Side-chain swaps in a minibinder against a GNAT family N-acetyltransferase

A phenylalanine near the end of the target chain is the only aromatic residue in this binding site. The target is a GNAT family N-acetyltransferase from Nitrobacteraceae, possibly one domain of a larger protein. The site comprises a strand from each end of its chain and part of a helix, and the binder has 66 residues.

Target sequence: MTLTVTTPAPAAAVLDLYSAAVVMKPLHAKAAILQCARSQSFLFEAAGVPIAATLLYPLDAERPGERLVELAFVCLPELRQHLVSLIRLAHLTRGTLAQNGPVRVRAHVRHDHRPGHRLAALCGMTLVGRVGAFDRYEFEGQPHDQLCQRGKIAFLGA

Starting binder: MSAAERVDEKVRELVSWIRSNGEDPRDWLAIVPLPISQKGDKRVMDKADELEREFGIDIVIAYYAN

Structure prediction before any mutation:
Amino acid sequence: MTLTVTTPAPAAAVLDLYSAAVVMKPLHAKAAILQCARSQSFLFEAAGVPIAATLLYPLDAERPGERLVELAFVCLPELRQHLVSLIRLAHLTRGTLAQNGPVRVRAHVRHDHRPGHRLAALCGMTLVGRVGAFDRYEFEGQPHDQLCQRGKIAFLGA
Amino acid sequence: MSAAERVDEKVRELVSWIRSNGEDPRDWLAIVPLPISQKGDKRVMDKADELEREFGIDIVIAYYAN
Repeated sequence: MTLTVTTPAPAAAVLDLYSAAVVMKPLHAKAAILQCARSQSFLFEAAGVPIAATLLYPLDAERPGERLVELAFVCLPELRQHLVSLIRLAHLTRGTLAQNGPVRVRAHVRHDHRPGHRLAALCGMTLVGRVGAFDRYEFEGQPHDQLCQRGKIAFLGA
Repeated sequence: MSAAERVDEKVRELVSWIRSNGEDPRDWLAIVPLPISQKGDKRVMDKADELEREFGIDIVIAYYAN
């Protein structure tokens, strides 16, 4: 019931999620390990069981003063029971990512993967184009031009 | 104080504050950070589930590496 998040995500947990979500080949395992090592990462668990992971991989900037990150997301079907909490966290994260300057987050969703398109839209991303077999989504965060979506969210630190 | 007791205390303080402002805990999400060393303590998750049932508030436990 209660969702937990762990940061950074342990690489073993990310590999386990990839193995459960797709057929894992040795090349895929190497790629996943390298991606984890270079990314800011978050592991989502329900009742101690990993159900999803988010990786934010830095890309070479395309605009002066703007960070560009690639969002990779892997999940299991059990995530559907926690979509509201995940979406609220995504909107909170949107504002937090921009606190240290402009950031653009980019994701690629296979053209025929309808759940991925729906999730991207619910998380506030905008379709910006097509790259081969993928549709490209982005959102842009600015430190001063937008408040992140104000929900009723309390961070109970210290 | 155990991690579970800390979760209980912080969430109950939040609920009290929400209600004193004329708001409904069911509209709120509480994010409770804990050191990653506390990960795996089932008492934390049991407490969070109990609080969600009691107040209708949503809880996410966020484990951070130090």

All structures and binding effects here are computed, not measured, and may be mistaken. Each candidate makes one or two swaps in the incumbent, the best design so far. Swaps always refer to binder residues.

1. Q: Binder P33 rests against target F155, L156 and G157, while binder E52 touches and hydrogen-bonds to target T2. Would P33L with E52M mature affinity? A: No, predicted affinity erodes sharply. The candidate cannot be placed reliably on the target, so there are no contacts to show which swap is responsible.

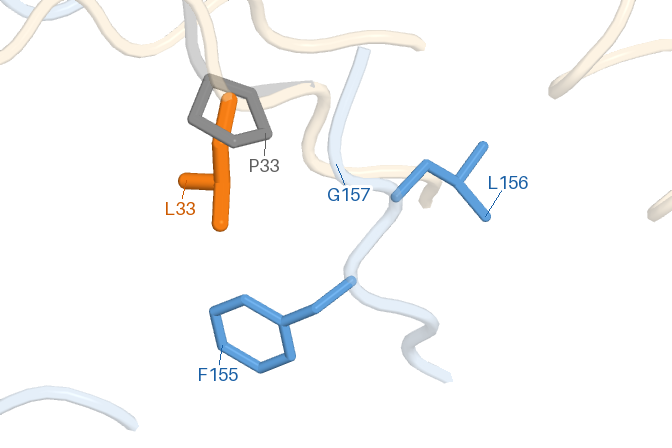
P33L beside target F155, L156 and G157, with the old side chain gray, the new one orange and target residues blue. Only one of the repeated predictions is pictured each time, with dashes for its possible hydrogen bonds; some don't hold up in repeat predictions, and the text doesn't count them.

2. Q: V60, in the binder's second strand, lies against target L3 and L89. After V60I, does the binder bind more or less avidly? A: More avidly, by prediction, and this becomes the incumbent. I60 touches target L3 and V5. Its extra carbon probably fills this hydrophobic patch better, while keeping the branched shape that suits a strand.

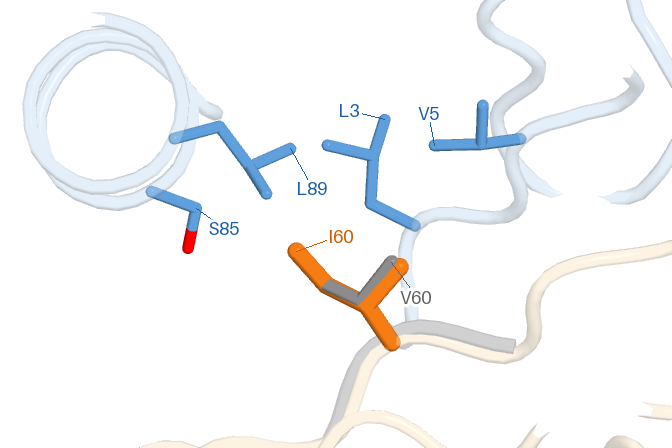
V60I with target L3, V5, S85 and L89.

3. Q: I31, in the binder's first strand, contacts target I153 and F155 and makes backbone hydrogen bonds with A154 and L156. Binder Y64 grazes target T7. Is I31F with Y64N likely to hurt the interaction? A: Yes, it is predicted to hurt. F31 keeps the backbone bonds and target F155 but trades I153 for L89. Binder N64 meets target T7, and binder V32 gains target L156. The ring may fit less well than isoleucine, though neither swap is tested alone.

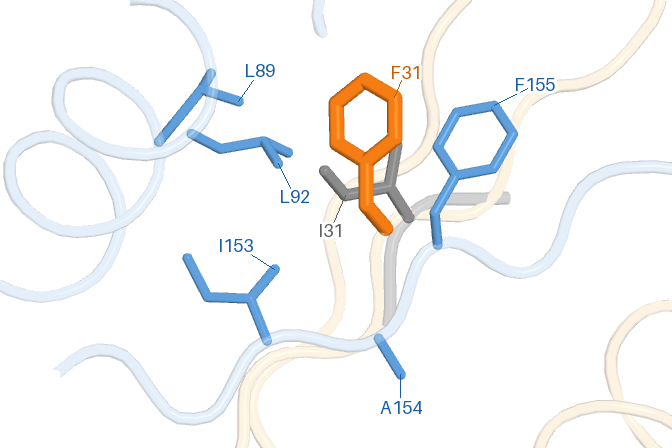
I31F among target L89, L92, I153, A154 and F155.

4. Q: Binder D27 touches target K152 and bonds through its backbone to R88. Binder D49 hydrogen-bonds to the backbone and side chain of target T2. Would D27N with D49E count as affinity-maturing? A: No, computed affinity erodes. N27 keeps the R88 bond but leaves K152, and E49 only brushes target M1 and T2. Removing a negative charge beside a lysine could be costly, as could lengthening a well-placed hydrogen-bonding side chain.

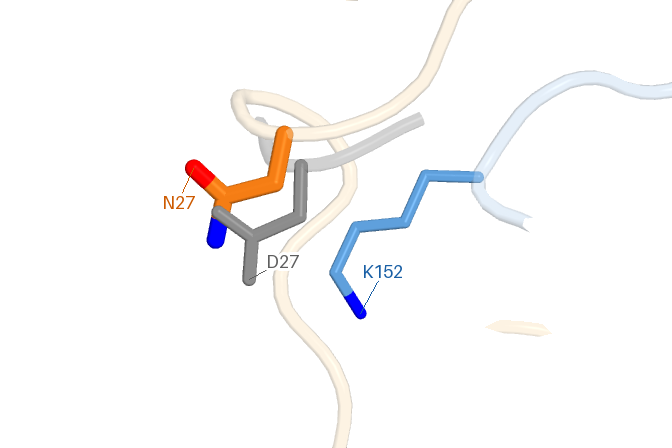
D27N beside target K152.

5. Q: Y63, in the binder's second strand, lies over target T4 and T6 and pairs with the backbone of V5 and T7. Is binding more or less avid after Y63F? A: Apparently neither; modelled binding is about the same, and the incumbent stays. F63 loses T6 but retains T4 and the pairing, suggesting that the hydroxyl contributes little.

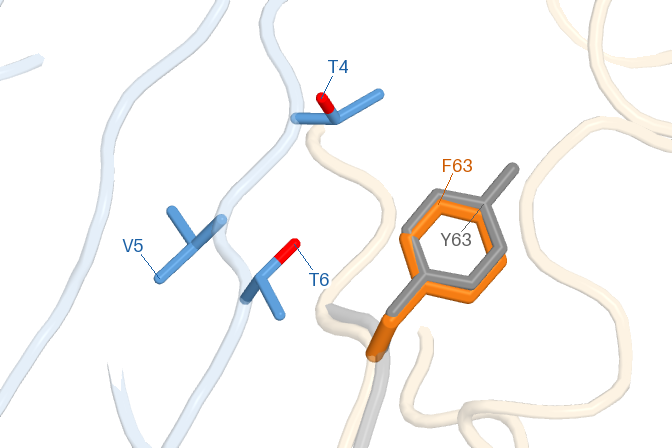
Y63F with target T4, V5 and T6.

6. Q: L14, in the binder's first helix, leans on target A154 and L156, and binder D49 bonds to target T2. Could you say whether L14N with D49E is likely to hurt? A: Yes, the predicted harm is large. No dependable bound arrangement emerges. Putting a polar amide into a hydrophobic contact is a plausible cause, but D49E may share the blame.

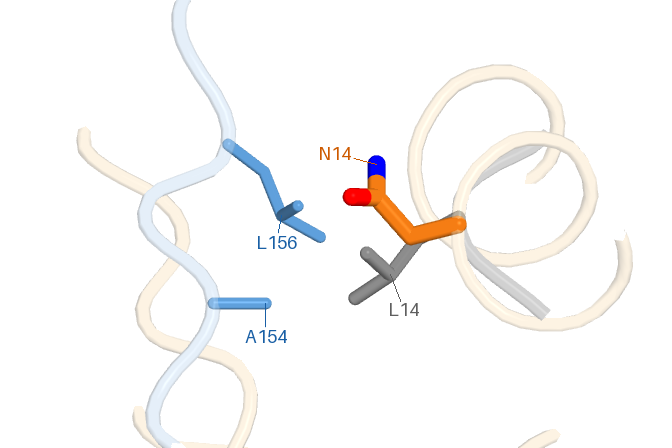
L14N near target A154 and L156.

7. Q: E52, in the binder's second helix, hydrogen-bonds to target T2, and A62, in its second strand, scarcely reaches target V5. Would E52K with A62M mature affinity? A: Yes, predicted affinity matures, and both swaps join V60I in the incumbent. K52 bonds to the backbone of target M1, M62 settles against target V5, and binder D58 gains a hydrogen bond to target S85. Better hydrophobic coverage and the new bonds may both help; the credit cannot be divided.

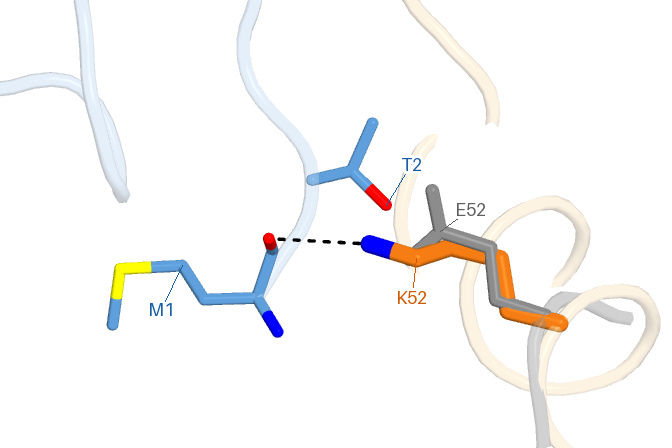
E52K beside target M1 and T2.

8. Q: Binder Y63 now contacts target T4 and still pairs with V5 and T7. Does Y63N make binding more or less avid? A: Less avid, the prediction suggests. N63 preserves the backbone bonds but loses T4. Since phenylalanine is tolerated here, the useful feature is probably the ring's broad surface.

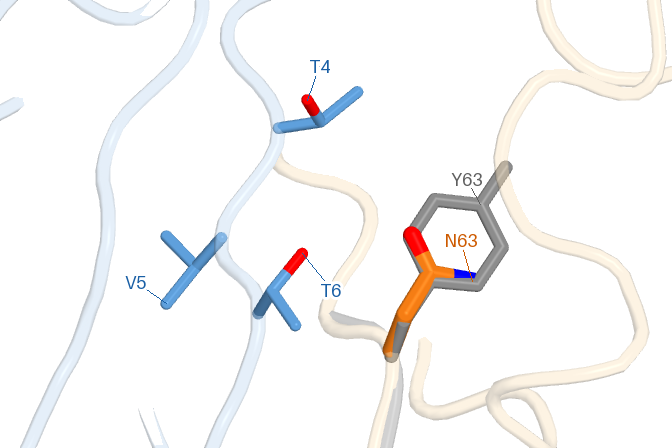
Y63N with target T4, V5 and T6.

9. Q: L29, in the binder's first strand, touches target R88 and I153 and pairs with K152 and A154. Binder A30 skims target A154 and L156. Is L29A with A30I likely to hurt? A: Yes, it is expected to hurt badly. A29 loses I153, while I30 presses on L156. Binder L14 loses target L156, and binder I60 loses target L3. New salt bridges (binder E23 to target K152, binder D58 to target R88) and a contact from binder I31 to target L92 do not compensate. Moving bulk along the strand seems to disturb the surrounding packing.

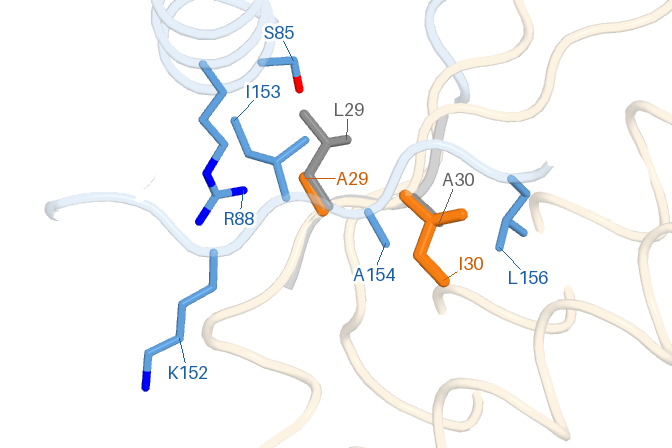
L29A and A30I with target S85, R88, K152, I153, A154 and L156.

10. Q: Binder K10 lies against target L156, and binder M45, in the second helix, covers target T2 and T4. Would K10I with M45Q be an affinity-maturing change? A: No, it erodes modelled affinity. I10 keeps L156, and binder E23 gains a salt bridge to target K152. Q45 touches T2 and bonds to its backbone but gives up T4. That lost packing may matter, although an effect of K10I cannot be excluded.

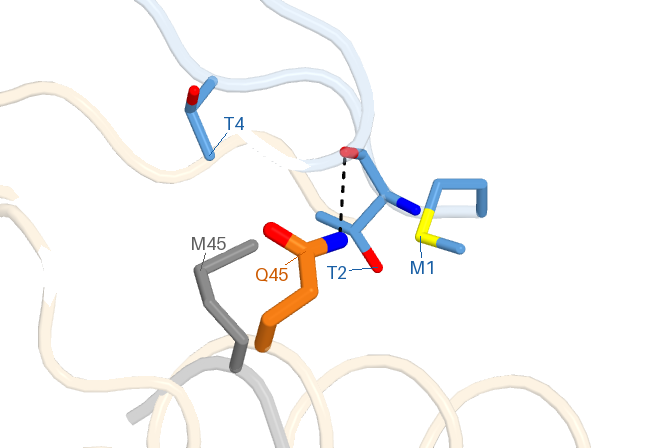
M45Q near target M1, T2 and T4.

11. Q: Binder M62 sits against target V5. After M62N, does the binder hold on more or less avidly? A: Far less avidly, as computed. N62 makes only glancing contact with target V5 and T7. This single swap suggests that the position needs hydrophobic reach, which a short polar side chain cannot supply.

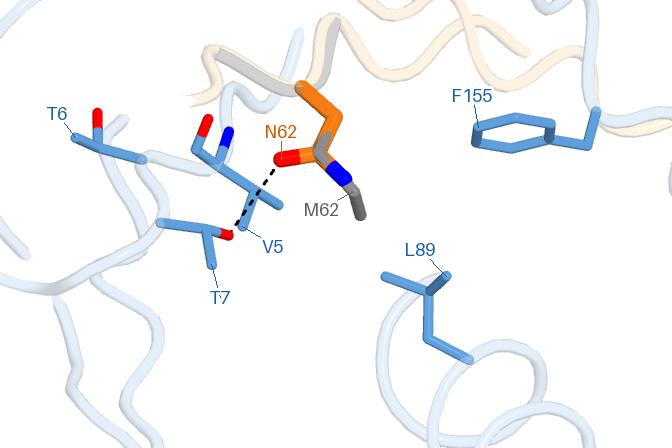
M62N among target V5, T6, T7, L89 and F155.

12. Q: K39, in a binder loop, hydrogen-bonds to target T6 and forms a salt bridge with target E45. Binder I60 touches target L3. Could you tell me whether K39R with I60F is likely to hurt? A: Yes, severe harm is predicted. The complex is too uncertain for its contacts to be read. Phenylalanine might crowd the space that isoleucine fills, or arginine might upset the loop's polar contacts.

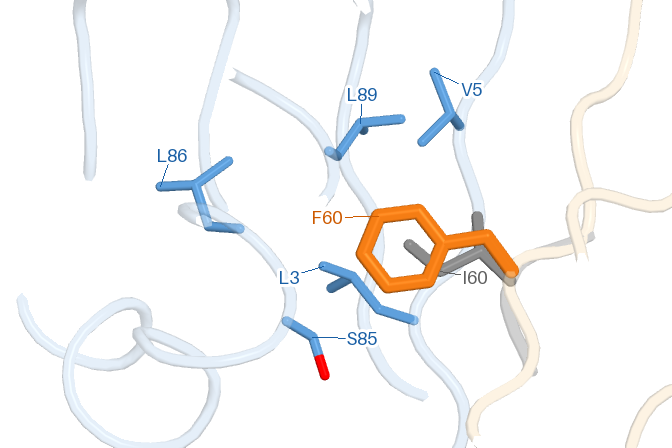
I60F among target L3, V5, S85, L86 and L89.

13. Q: P33, in the binder's first strand, meets target F155, L156 and G157. Would P33K mature affinity? A: No, predicted affinity stays roughly flat, and the swap is not kept. K33 retains F155 and, having the backbone NH that proline lacks, pairs with target L156 and A158. Binder R6 and K10 reach target A158, and K10 also reaches G157. The added contacts do not explain the flat result; losing proline's rigidity may offset them.

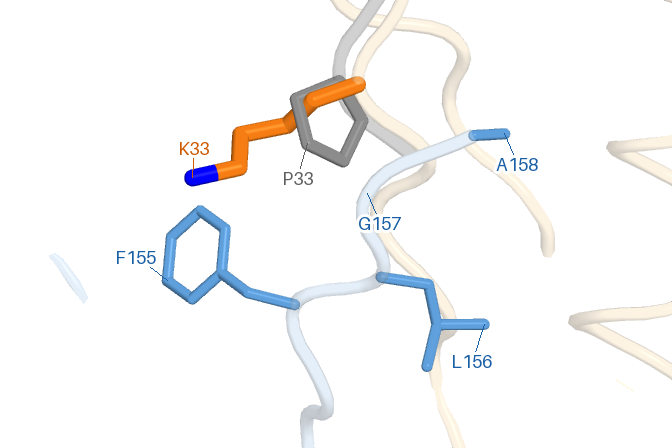
P33K with target F155, L156, G157 and A158.

14. Q: Binder I60 rests on target L3. Is binding more or less avid after I60T? A: Less avid, according to the prediction. T60 touches target L89 instead, and binder D27 loses its salt bridge to target K152. Threonine is also branched, but is probably too small and polar for this patch.

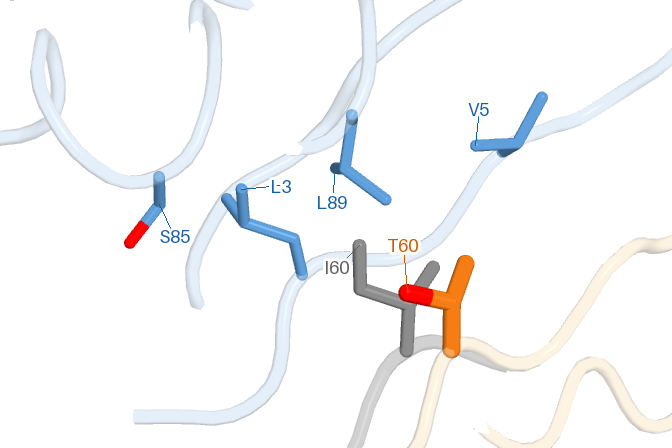
I60T with target L3, V5, S85 and L89.

15. Q: Binder I59 lightly brushes target T2 and L3, while binder M62 contacts target V5. Is I59H with M62N likely to damage the interaction? A: Yes, the computed loss is large. H59 touches target L3 and S85, hydrogen-bonding to the latter. N62 pairs with the backbone of target L3 and V5, previously the role of binder I61, so the strand appears to slip by one residue. Binder M45 loses target T4, binder K52 loses target M1, and binder D58 trades target S85 for R88. M62N is very costly alone, so the effect of I59H is unclear.

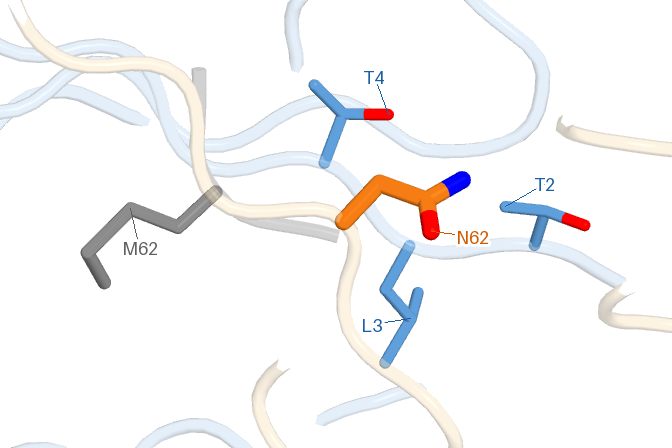
M62N near target T2, L3 and T4, with the old binder laid onto the new pose.

16. Q: Binder L29 lies against target R88 and I153, and binder D58 hydrogen-bonds to target S85. Would L29E with D58H be affinity-maturing? A: No, expected affinity stays about level, and the incumbent remains. E29 keeps I153 and its backbone pairing, bonds to S85 and forms a salt bridge with R88. H58 hardly reaches R88, and binder D27 loses its bridge to target K152. The polar gains and losses may cancel.

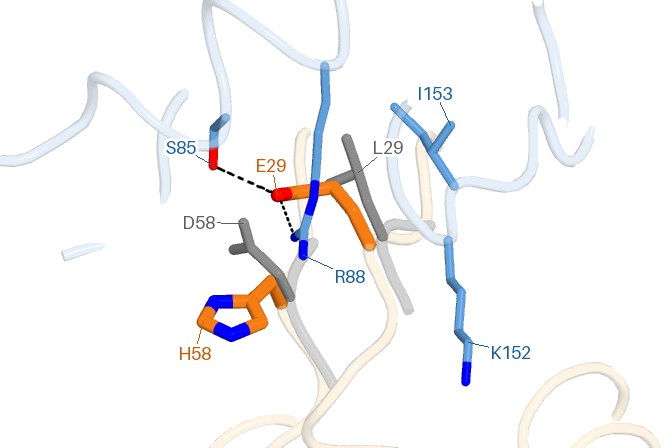
L29E and D58H with target S85, R88, K152 and I153.

17. Q: Binder A30 makes faint contact with target A154 and L156. After A30I alone, is binding more or less avid? A: Less avid, as modelled. I30 meets L156, binder E23 bridges to target K152 and binder I60 gains target L89. However, binder L14 loses target A154, and binder I31 loses target I153. The larger side chain probably displaces its neighbours. The drop is smaller than in candidate 9, implying that L29A adds harm there.

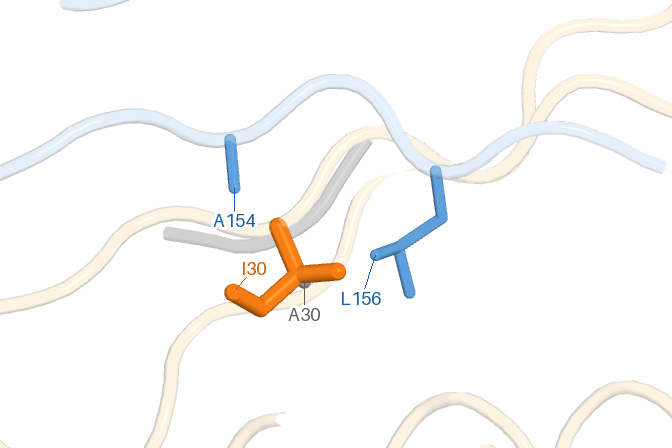
A30I beside target A154 and L156.

18. Q: Binder Y63 contacts target T4, and binder Y64 now lies against target T7 and F155. Could you say whether Y63F with Y64Q is likely to hurt? A: No, it is predicted to help, and both swaps enter the incumbent. F63 keeps T4 and its backbone pairing, while Q64 keeps T7 and leaves F155. Y63F alone is neutral in an earlier incumbent, which points to Y64Q or the combination. The contacts do not explain the gain.

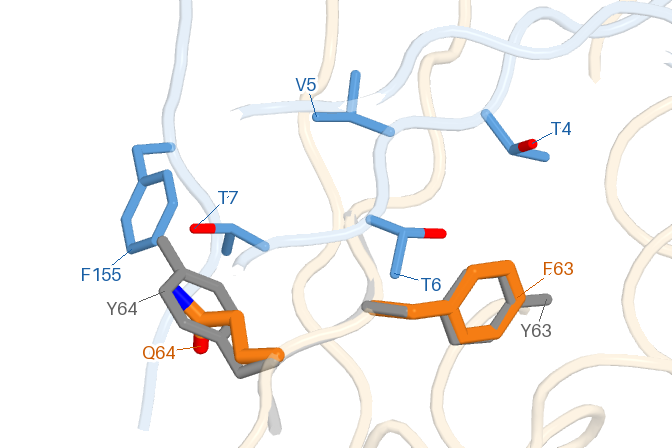
Y63F and Y64Q with target T4, V5, T6, T7 and F155.

Candidate 18 is the best design overall, carrying E52K, V60I, A62M, Y63F and Y64Q. It is predicted to bind far better than the starting binder, with a confidently modelled interface.

Final binder: MSAAERVDEKVRELVSWIRSNGEDPRDWLAIVPLPISQKGDKRVMDKADELKREFGIDIIIMFQAN

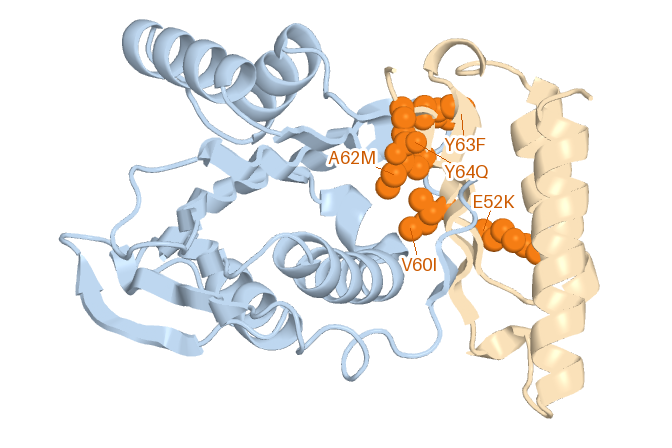
The whole final complex, with the target pale blue, the binder pale orange and side chains that differ from the start as orange spheres.

What does this target want? The predictions favor a binder that pairs a strand with each of its terminal strands. Binder positions 29 and 31 make backbone bonds with target K152, A154 and L156, while positions 61, 63 and 65 do so with target L3, V5 and T7.

On the binder's second strand, they favor isoleucine at 60 against target L3, a long hydrophobic side chain such as methionine at 62 against target V5, and an aromatic ring at 63 over target T4. Glutamine suits 64, at least beside binder F63. On the first strand, 30 is best kept small, and 29 seems to need enough length to reach target I153. Position 33 accepts proline or lysine.

The predictions argue against short polar side chains at binder positions 60, 62 and 63, and against bulk at 30. They also favor keeping binder K10, L14, D27, I31, K39, M45 and D49, though that evidence comes only from paired swaps. Extra salt bridges appear to be a poor trade when they come at the expense of hydrophobic packing.